User: The target is the Knr4/Smi1-like domain-containing protein from Paenibacillus.

Target sequence: MHGTEELEKYLNIKIPESYIKWFSDTKDYRRYNSIILRSEHGEFIVKQWLDIKYEGLNSIGEIYTESRDQLLEGIVPIAFTDIDDYICLFYSNGRHQEPSIILWDYELALEELEEGLIHIANDFLEFTKMLIFK

Starting minibinder: MSYRERYRNMAPIPYRGEDGRIYKAYYRRDPETGDLLVEVGRYDPEDDSLEVLVEYISSEGRLVPLDLLPPDIQERLRAFIERHR

Folding the sequences together gives this model.
């Protein structure tokens, strides 16, 4: 994955190998289709998945640079829903440990930062089981 | 047409301005021209609407009308544009 090492260095994180593989395996589907996240908090249409890259307009690196001062420590956006909430990796146990998956509700976060963090899954593999491919 | 349909293909960046209001920036590359396109608006959560305040097209090189944005949002927008010009 070109640029993944640069991104990991920039963010000081380890990106899950399961996410990297899933991202590669689903490239053709994601190009033409939206994916639905079904969670205990509702269903969300995932309209866009960010490239696993340090640079680029639709890259994780770019979105992190633009949004980091409005996020809790350890949150890394990787996708957006149709209502503009972020789906993120959350490194609550350390930047080189397996992250959880969270939904970042920006409206709640703007009122009280910690309220924006909504737990979705304990790791990326669990998260993939919540995704519905049409 | 709602603003969500207008921006369905664009990465959203929401901000809270120093005025306490929510602003959203949307950006993309024009596939025909290669231009950077940025639109910034004030979001009203009560009716899920966006009042567009600024449009930027890199080949035209201007922001209009910039003076409707809070200074902190203007500064962010200028920095973004400079990084991607």
């Amino acid at each position: 994955m070109h640029g993944t090492e640069e991104l990991e260095k920039y963010l000081n994180i380890k990106i899950p190998e399961s996410y990297i593989k899933w991202f590669s395996d689903t490239k053709d589907y994601r190009r033409y289709n939206s994916i639905i996240l079904r969670s205990e908090h509702g269903e969300f249409i995932v309209k866009q998945w960010l490239d696993i890259k340090y640079e680029g307009l639709n890259s994780i690196g770019e979105i992190y640079t633009e949004s980091r001062d409005q996020l809790l420590e350890g949150i890394v956006p990787i996708a957006f829903t149709d209502i503009d909430d972020y789906i993120c990796l959350f490194y609550s146990n350390g930047r080189h440990q397996e992250p959880s998956i969270i939904l970042w509700d920006y409206e709640l976060a703007l009122e009280e930062l910690e309220e924006g963090l909504i737990h979705i899954a304990n790791d990326f593999l669990e998260f993939t089981k919540m995704l519905i491919f049409k | 047409m709602s603003y969500r349909e207008r921006y369905r293909n664009m990465a959203p960046i929401p901000y809270r301005g120093e005025d306490g209001r929510i602003y959203k920036a949307y950006y993309r590359r024009d596939p025909e021209t290669g231009d950077l396109l940025v639109e910034v608006g004030r979001y009203d959560p009560e009716d899920d609407s966006l009042e567009v305040l600024v449009e930027y097209i890199s080949s035209e090189g201007r922001l209009v009308p910039l003076d409707l944005l809070p200074p902190d949002i203007q500064e962010r927008l200028r920095a973004f544009i400079e990084r991607h010009r």

Model: All structures and binding changes here are a model's predictions, not measurements.

User: How does the binder fare with p.Arg4Gly, p.Arg8Lys and p.Ala11Gly?

Model: Binder Arg4 hydrogen-bonds to the target's Asp82 backbone and rests against its Ile83, while binder Arg8 and Ala11 make only glancing contact. The variant comes out behind in the prediction. Neither glycine makes firm contact, and Lys8 just grazes target Gln48, so losing the arginine may matter.

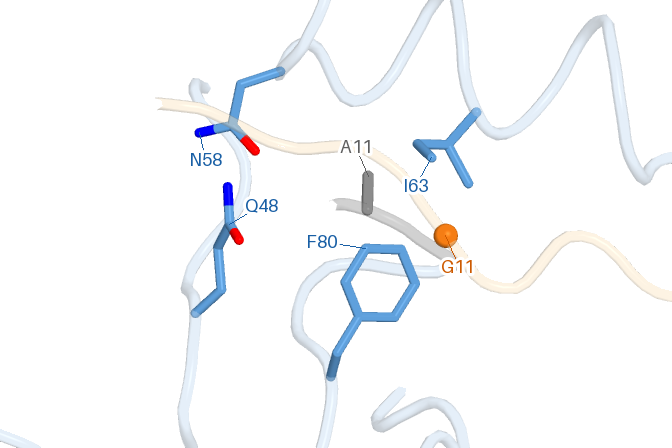
Binder p.Ala11Gly, old side chain gray and new orange, with target Gln48, Asn58, Ile63 and Phe80 in blue. Throughout, dashed lines are the polar contacts of just the one model drawn; the text follows the consensus of the predictions, so the two can differ.

User: What about p.Arg76Lys and p.Phe80Trp in the second helix?

Model: Binder Arg76 pairs with target Asp69, and binder Phe80 lies against target Leu57 and Glu66. This pair comes out behind. The salt bridge survives and tryptophan hydrogen-bonds to target Glu62 and Glu66, but binder Tyr15, Arg83 and His84 lose contacts, possibly through crowding.

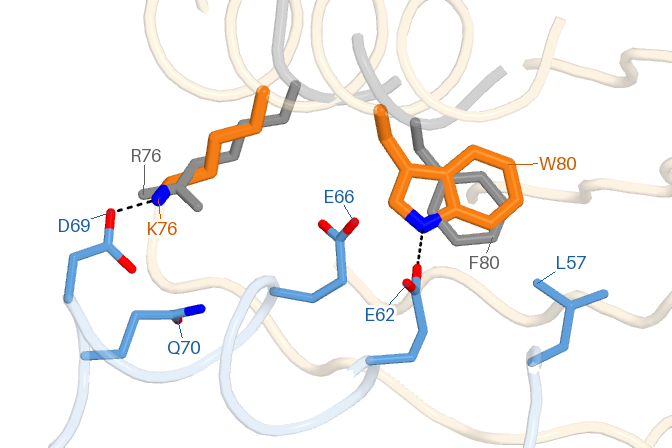
Swaps p.Phe80Trp and p.Arg76Lys near target Leu57, Glu62, Glu66 and Asp69.

User: And p.Arg4Gly with p.Arg29Phe and p.Leu36Phe?

Model: Binder Arg4 meets the target's Asp82 and Ile83, while binder Arg29 and Leu36 touch target Leu57. The prediction puts this round behind. Glycine again loses the arginine's contacts and Phe29 only skims the target leucine, though Phe36 still packs there. Either loss could contribute.

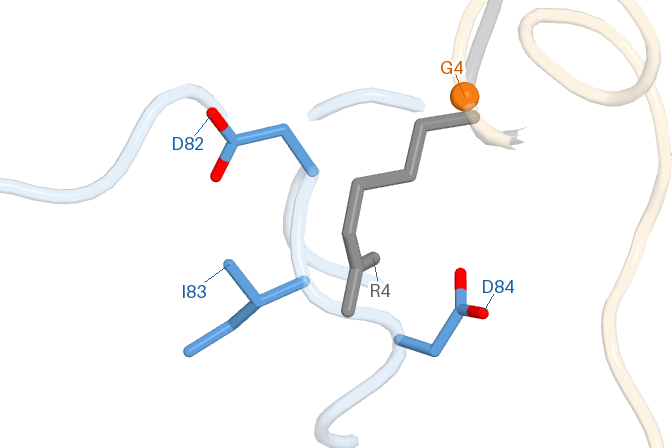
Swap p.Arg4Gly beside target Asp82, Ile83 and Asp84.

User: What happens with p.Met10Gln, p.Ala11Gln and p.Phe80Ile?

Model: Binder Met10 and Ala11 brush target Gln48, and the phenylalanine spans target Leu57 and Glu66. These swaps come out behind. Gln11 adds packing and hydrogen-bonds to target Gln48 and the Leu57 backbone, but Ile80 leaves that leucine. The contacts, mostly gains, do not readily explain the result.

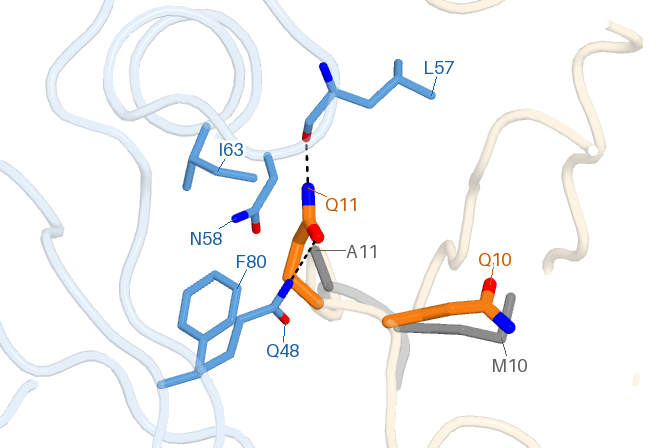
Swaps p.Ala11Gln and p.Met10Gln near target Gln48, Leu57, Ile63 and Phe80.

User: How about p.Pro12Gly and p.Arg29Met?

Model: Pro12, in the binder's first strand, sits against target Lys47, Phe80 and Asp84, and Arg29 against target Leu57. The prediction is about level, so the starting design remains the incumbent. Methionine keeps its contact while glycine loosens, perhaps offset by new polar contacts from binder Arg4 and Lys24.

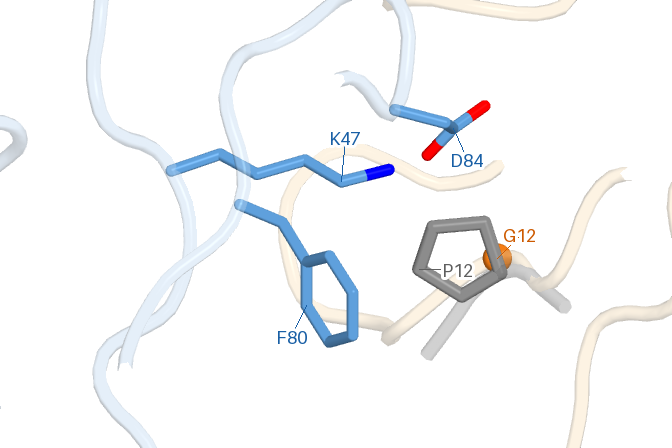
Swap p.Pro12Gly with target Lys47, Phe80 and Asp84.

User: What does p.Ala25Lys do?

Model: Ala25, in the binder's second strand, has no lasting target contact. The swap comes out ahead in the prediction and is kept. Lysine reaches target Glu66, and that new salt bridge is the likely reason.

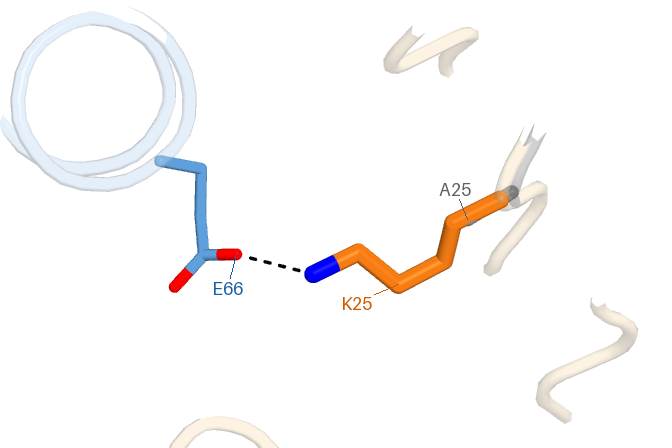
Swap p.Ala25Lys beside target Glu66.

User: And p.Tyr3Lys with p.Ile22Met?

Model: Binder Tyr3 grazes target Asp84, and Ile22 leans on target Leu110. Against the new incumbent, they come out behind. Lysine pairs with target Asp84 and methionine adds target Tyr106, but binder Arg4 lets go of target Ile83, which may outweigh those gains.

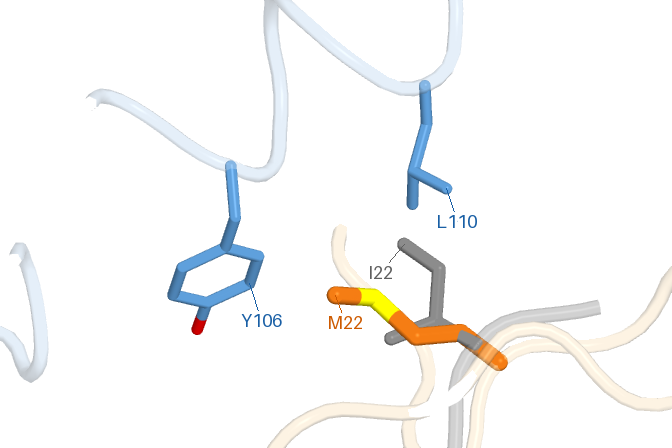
Swap p.Ile22Met with target Tyr106 and Leu110.

User: What of p.Arg16Glu, p.Glu46Asp and p.His84Arg?

Model: Binder Arg16 engages target Gln70 and Leu110, His84 meets target Leu57 and Glu62, and binder Glu46 has no steady partner. This round falls behind. Glu16 retains only packing with target Leu110, Arg84 only a salt bridge to target Glu62, and binder Asp46 stays free. Lost hydrogen bonds and less cover for target Leu57 may be responsible.

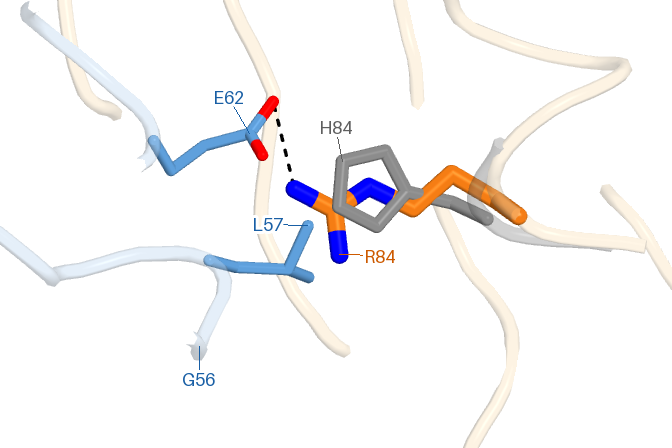
Swap p.His84Arg near target Gly56, Leu57 and Glu62.

User: What about p.Tyr3Phe alone?

Model: This first-helix tyrosine only brushes target Asp84. The swap comes out about level and is not kept. Phenylalanine makes no steady contact, suggesting the hydroxyl contributes little.

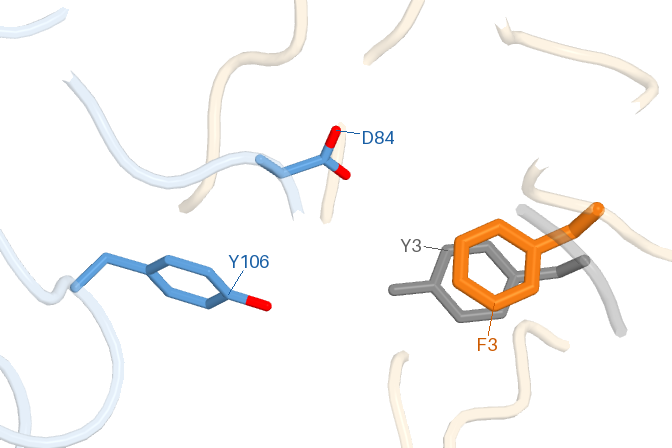
Swap p.Tyr3Phe with target Asp84 and Tyr106.

User: How do p.Tyr27Phe and p.Arg78Leu fare?

Model: Binder Tyr27 rests on target Leu57 and hydrogen-bonds to its backbone, while binder Arg78 is off the interface. Together they come out ahead and join the incumbent. Phe27 gives up that bond but nestles among target Leu57, Glu62 and Ile63. Broader packing plausibly helps, though Leu78, still without target contact, could also contribute.

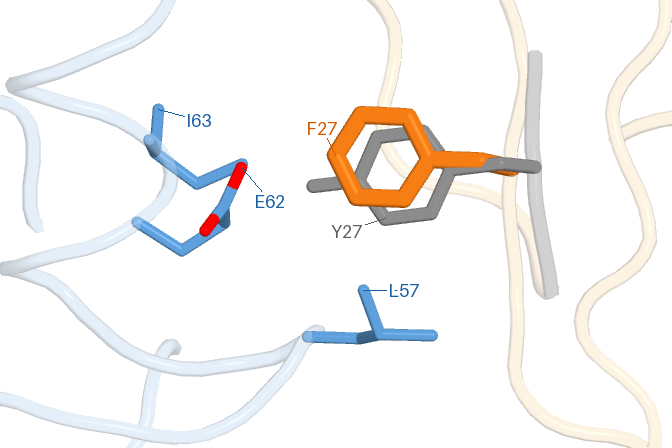
Swap p.Tyr27Phe among target Leu57, Glu62 and Ile63.

User: And p.Leu36Pro with p.Tyr43Gln?

Model: In the binder's third strand, Leu36 touches target Leu57, and Tyr43 skims target Tyr106 and Glu107. The prediction leaves this pair far behind. Proline keeps the contact and glutamine hydrogen-bonds to target Glu107, but binder Pro14 and Tyr26 lose packing. Lacking a backbone amide hydrogen, the new proline may disturb the sheet.

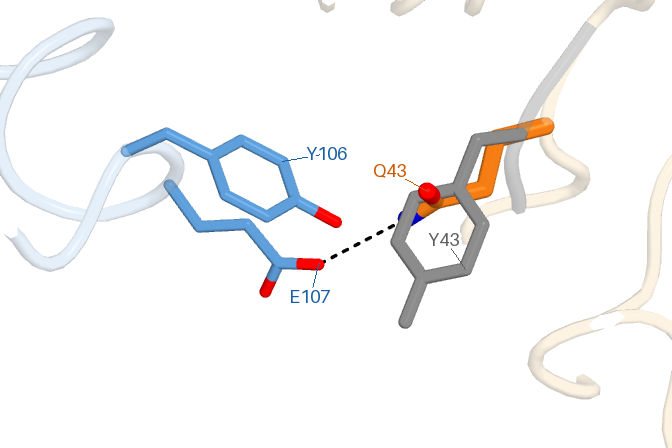
Swap p.Tyr43Gln beside target Tyr106 and Glu107.

User: What follows from p.Leu36Ile and p.Phe80Val?

Model: The old side chains lie against target Leu57 and Glu66, respectively. This variant comes out far behind. Isoleucine holds its contact, but valine scarcely reaches the glutamate, which also loses its hydrogen bond from binder Tyr15. Valine may be too short, and its branching suits helices poorly.

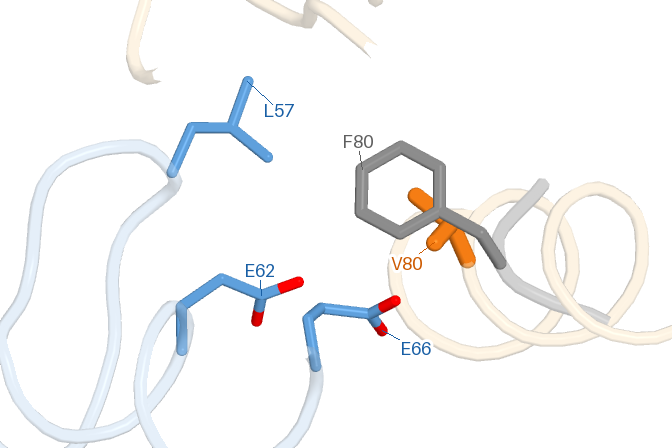
Swap p.Phe80Val near target Leu57, Glu62 and Glu66.

User: How about p.Pro14Gln and p.Arg16Lys?

Model: Binder Pro14 sits against target Tyr86 and Tyr106, while Arg16 holds target Leu110 through packing and a bond to its backbone. They come out behind in the prediction. Neither replacement keeps steady contact, the binder shifts, and its Lys24 leaves target Tyr106. The original pair probably helps position the sheet.

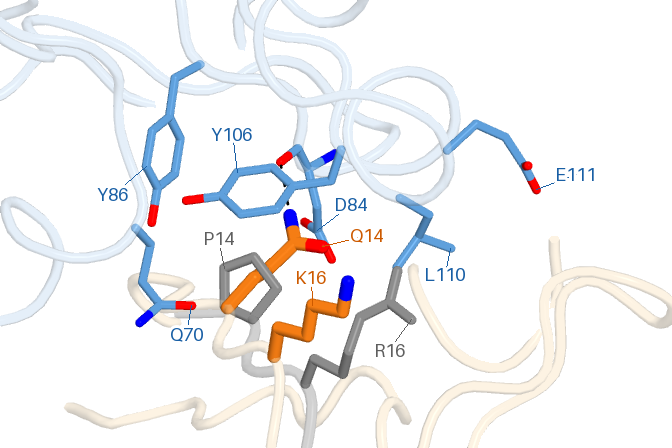
Swaps p.Pro14Gln and p.Arg16Lys with target Gln70, Tyr86, Tyr106 and Leu110.

User: What about p.Met10Trp, p.Tyr15Ile and p.Phe80Leu?

Model: Binder Met10 grazes target Lys47 and Gln48, and Tyr15 hydrogen-bonds to target Glu66, which binder Phe80 also touches. The trio comes out ahead and is carried forward. Trp10's backbone bonds to target Gln48, leucine preserves the packing, and Ile15 merely brushes target Gln70, to which binder Arg16 regains a backbone bond. Those bonds may help, but no swap can be credited alone.

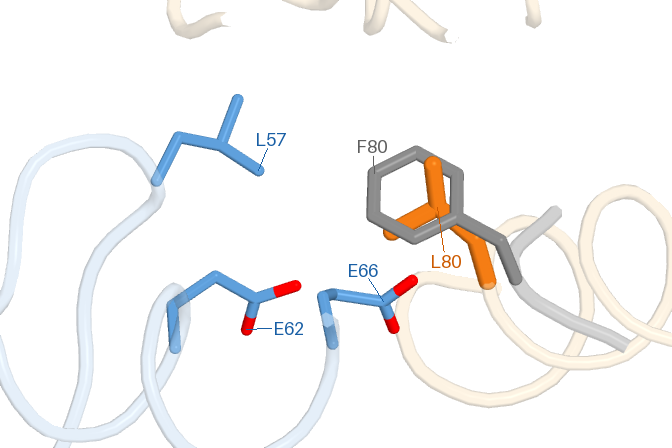
Swap p.Phe80Leu near target Leu57, Glu62 and Glu66.

User: And p.Arg4Glu, p.Pro12Leu and p.Leu36Gln?

Model: Binder Arg4 holds target Ile83, Pro12 meets target Phe80, Asp84 and Tyr86, and Leu36 covers target Leu57. This round lands far behind the incumbent. Glu4 sits near the like-charged target Asp84, Leu12 touches only that aspartate, and binder Gln36 disengages. Repulsion and lost packing are both plausible causes.

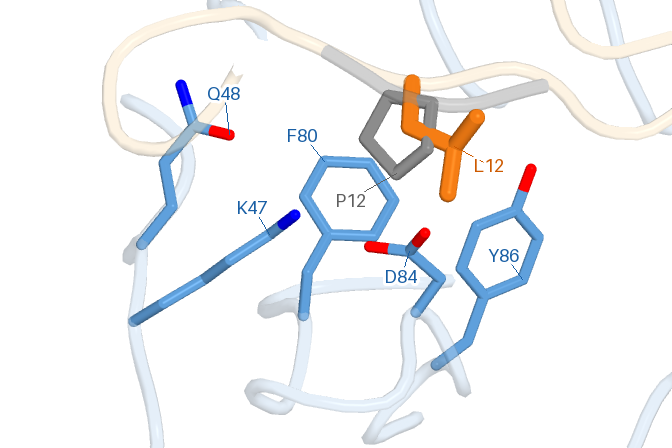
Swap p.Pro12Leu with target Lys47, Phe80, Asp84 and Tyr86.

User: What happens with p.Ile15Tyr and p.Pro65Asp?

Model: Binder Ile15 skims target Gln70, and Pro65 lies in a binder loop without steady contact. The pair comes out ahead in the prediction, and both stay. The restored tyrosine packs against target Gln70, as binder Pro14 gains a backbone bond there and Arg16 pairs with target Glu111. That may outweigh contacts lost at binder Trp10, Ile13 and Pro14. Binder Asp65 remains unengaged, so its share is unclear.

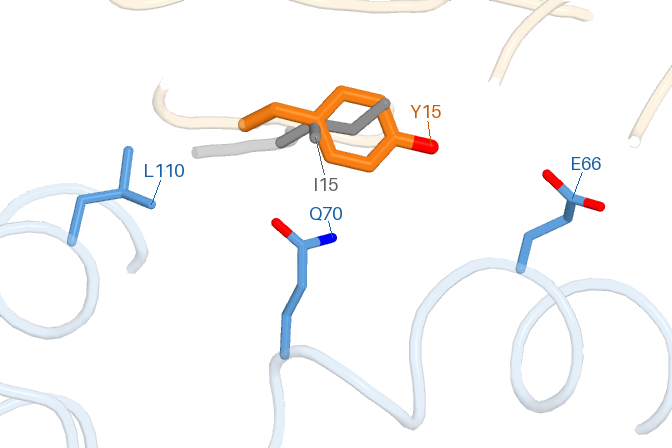
Swap p.Ile15Tyr near target Glu66, Gln70 and Leu110.

User: How do p.Arg16Ser, p.Tyr26Leu and p.Arg28Lys do?

Model: Binder Arg16 engages target Leu110 and Glu111, Tyr26 hydrogen-bonds to target Asp84, and Arg28 brushes target Leu57. They come out far behind. The binder docks differently, with its Ser16 and Leu26 out of contact and Lys28 grazing target Tyr106 and Leu110. Two anchors have probably gone at once.

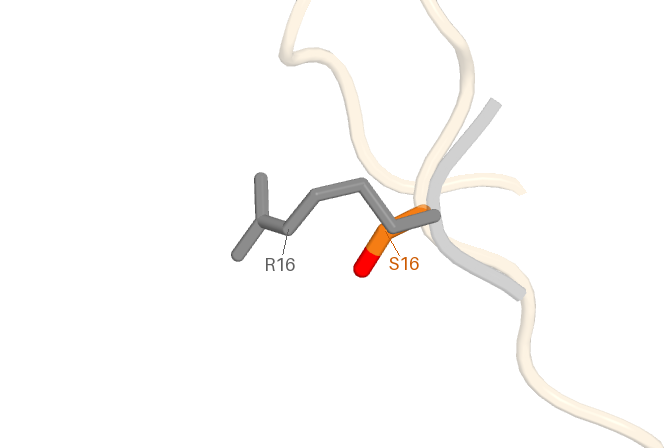
Swap p.Arg16Ser, with the old binder overlaid on the new placement and no target residue near enough to draw.

User: And p.Pro12Val with p.Phe27Leu?

Model: Binder Pro12 meets target Phe80, Asp84 and Tyr86, while Phe27 spans target Leu57, Glu62, Ile63 and Glu66. The prediction puts this variant far behind. Valine preserves the proline's contacts but leucine keeps none of the ring's, pointing to position 27 without isolating it.

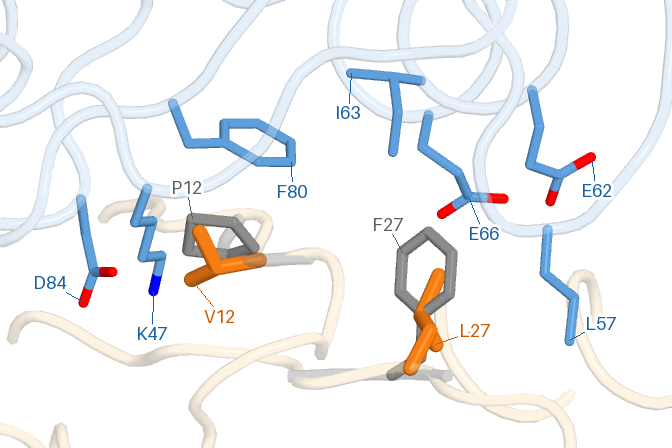
Swaps p.Pro12Val and p.Phe27Leu with target Leu57, Glu62, Ile63, Phe80 and Asp84.

User: Which design is best overall, and what does this target want?

Model: The incumbent carries p.Met10Trp, p.Ala25Lys, p.Tyr27Phe, p.Pro65Asp, p.Arg78Leu and p.Phe80Leu, and comes out far ahead of the start, with a confidently predicted interface.

Final sequence: MSYRERYRNWAPIPYRGEDGRIYKKYFRRDPETGDLLVEVGRYDPEDDSLEVLVEYISSEGRLVDLDLLPPDIQERLLALIERHR

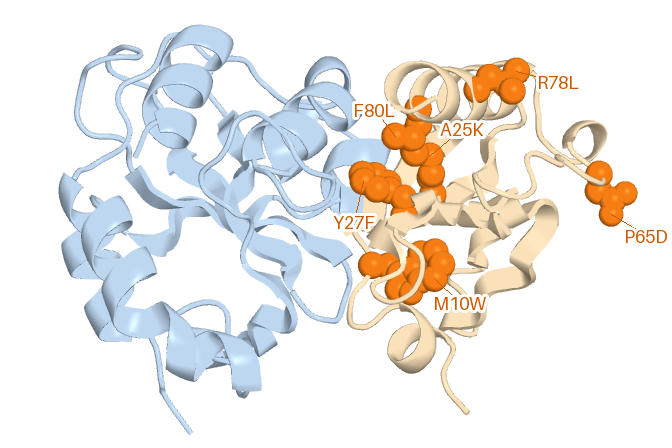
The final complex, target pale blue and binder pale orange, with side chains changed from the start as orange spheres.

The predictions favor positive side chains facing the target's acids: Lys25 at target Glu66, the only gain shown by a lone swap, alongside Arg16 at target Glu111, Lys24 at target Asp84, Arg76 at target Asp69, and Arg83 at target Glu62 and Glu66. They also favor a nonpolar ring at binder position 27, joining binder Leu36 and His84 around target Leu57, and leucine at binder position 80. The binder's compact Pro12 and Pro14 meet target aromatic rings, while its Arg4 and Tyr26 hydrogen-bond to target Asp82 and Asp84.

Judging from combined swaps, the predictions disfavor acids at binder positions 4 and 16, smaller side chains at 16, 26 and 27, proline or glutamine at 36, and valine, isoleucine or tryptophan at 80. An added contact is no assurance of better predicted binding when established ones are lost.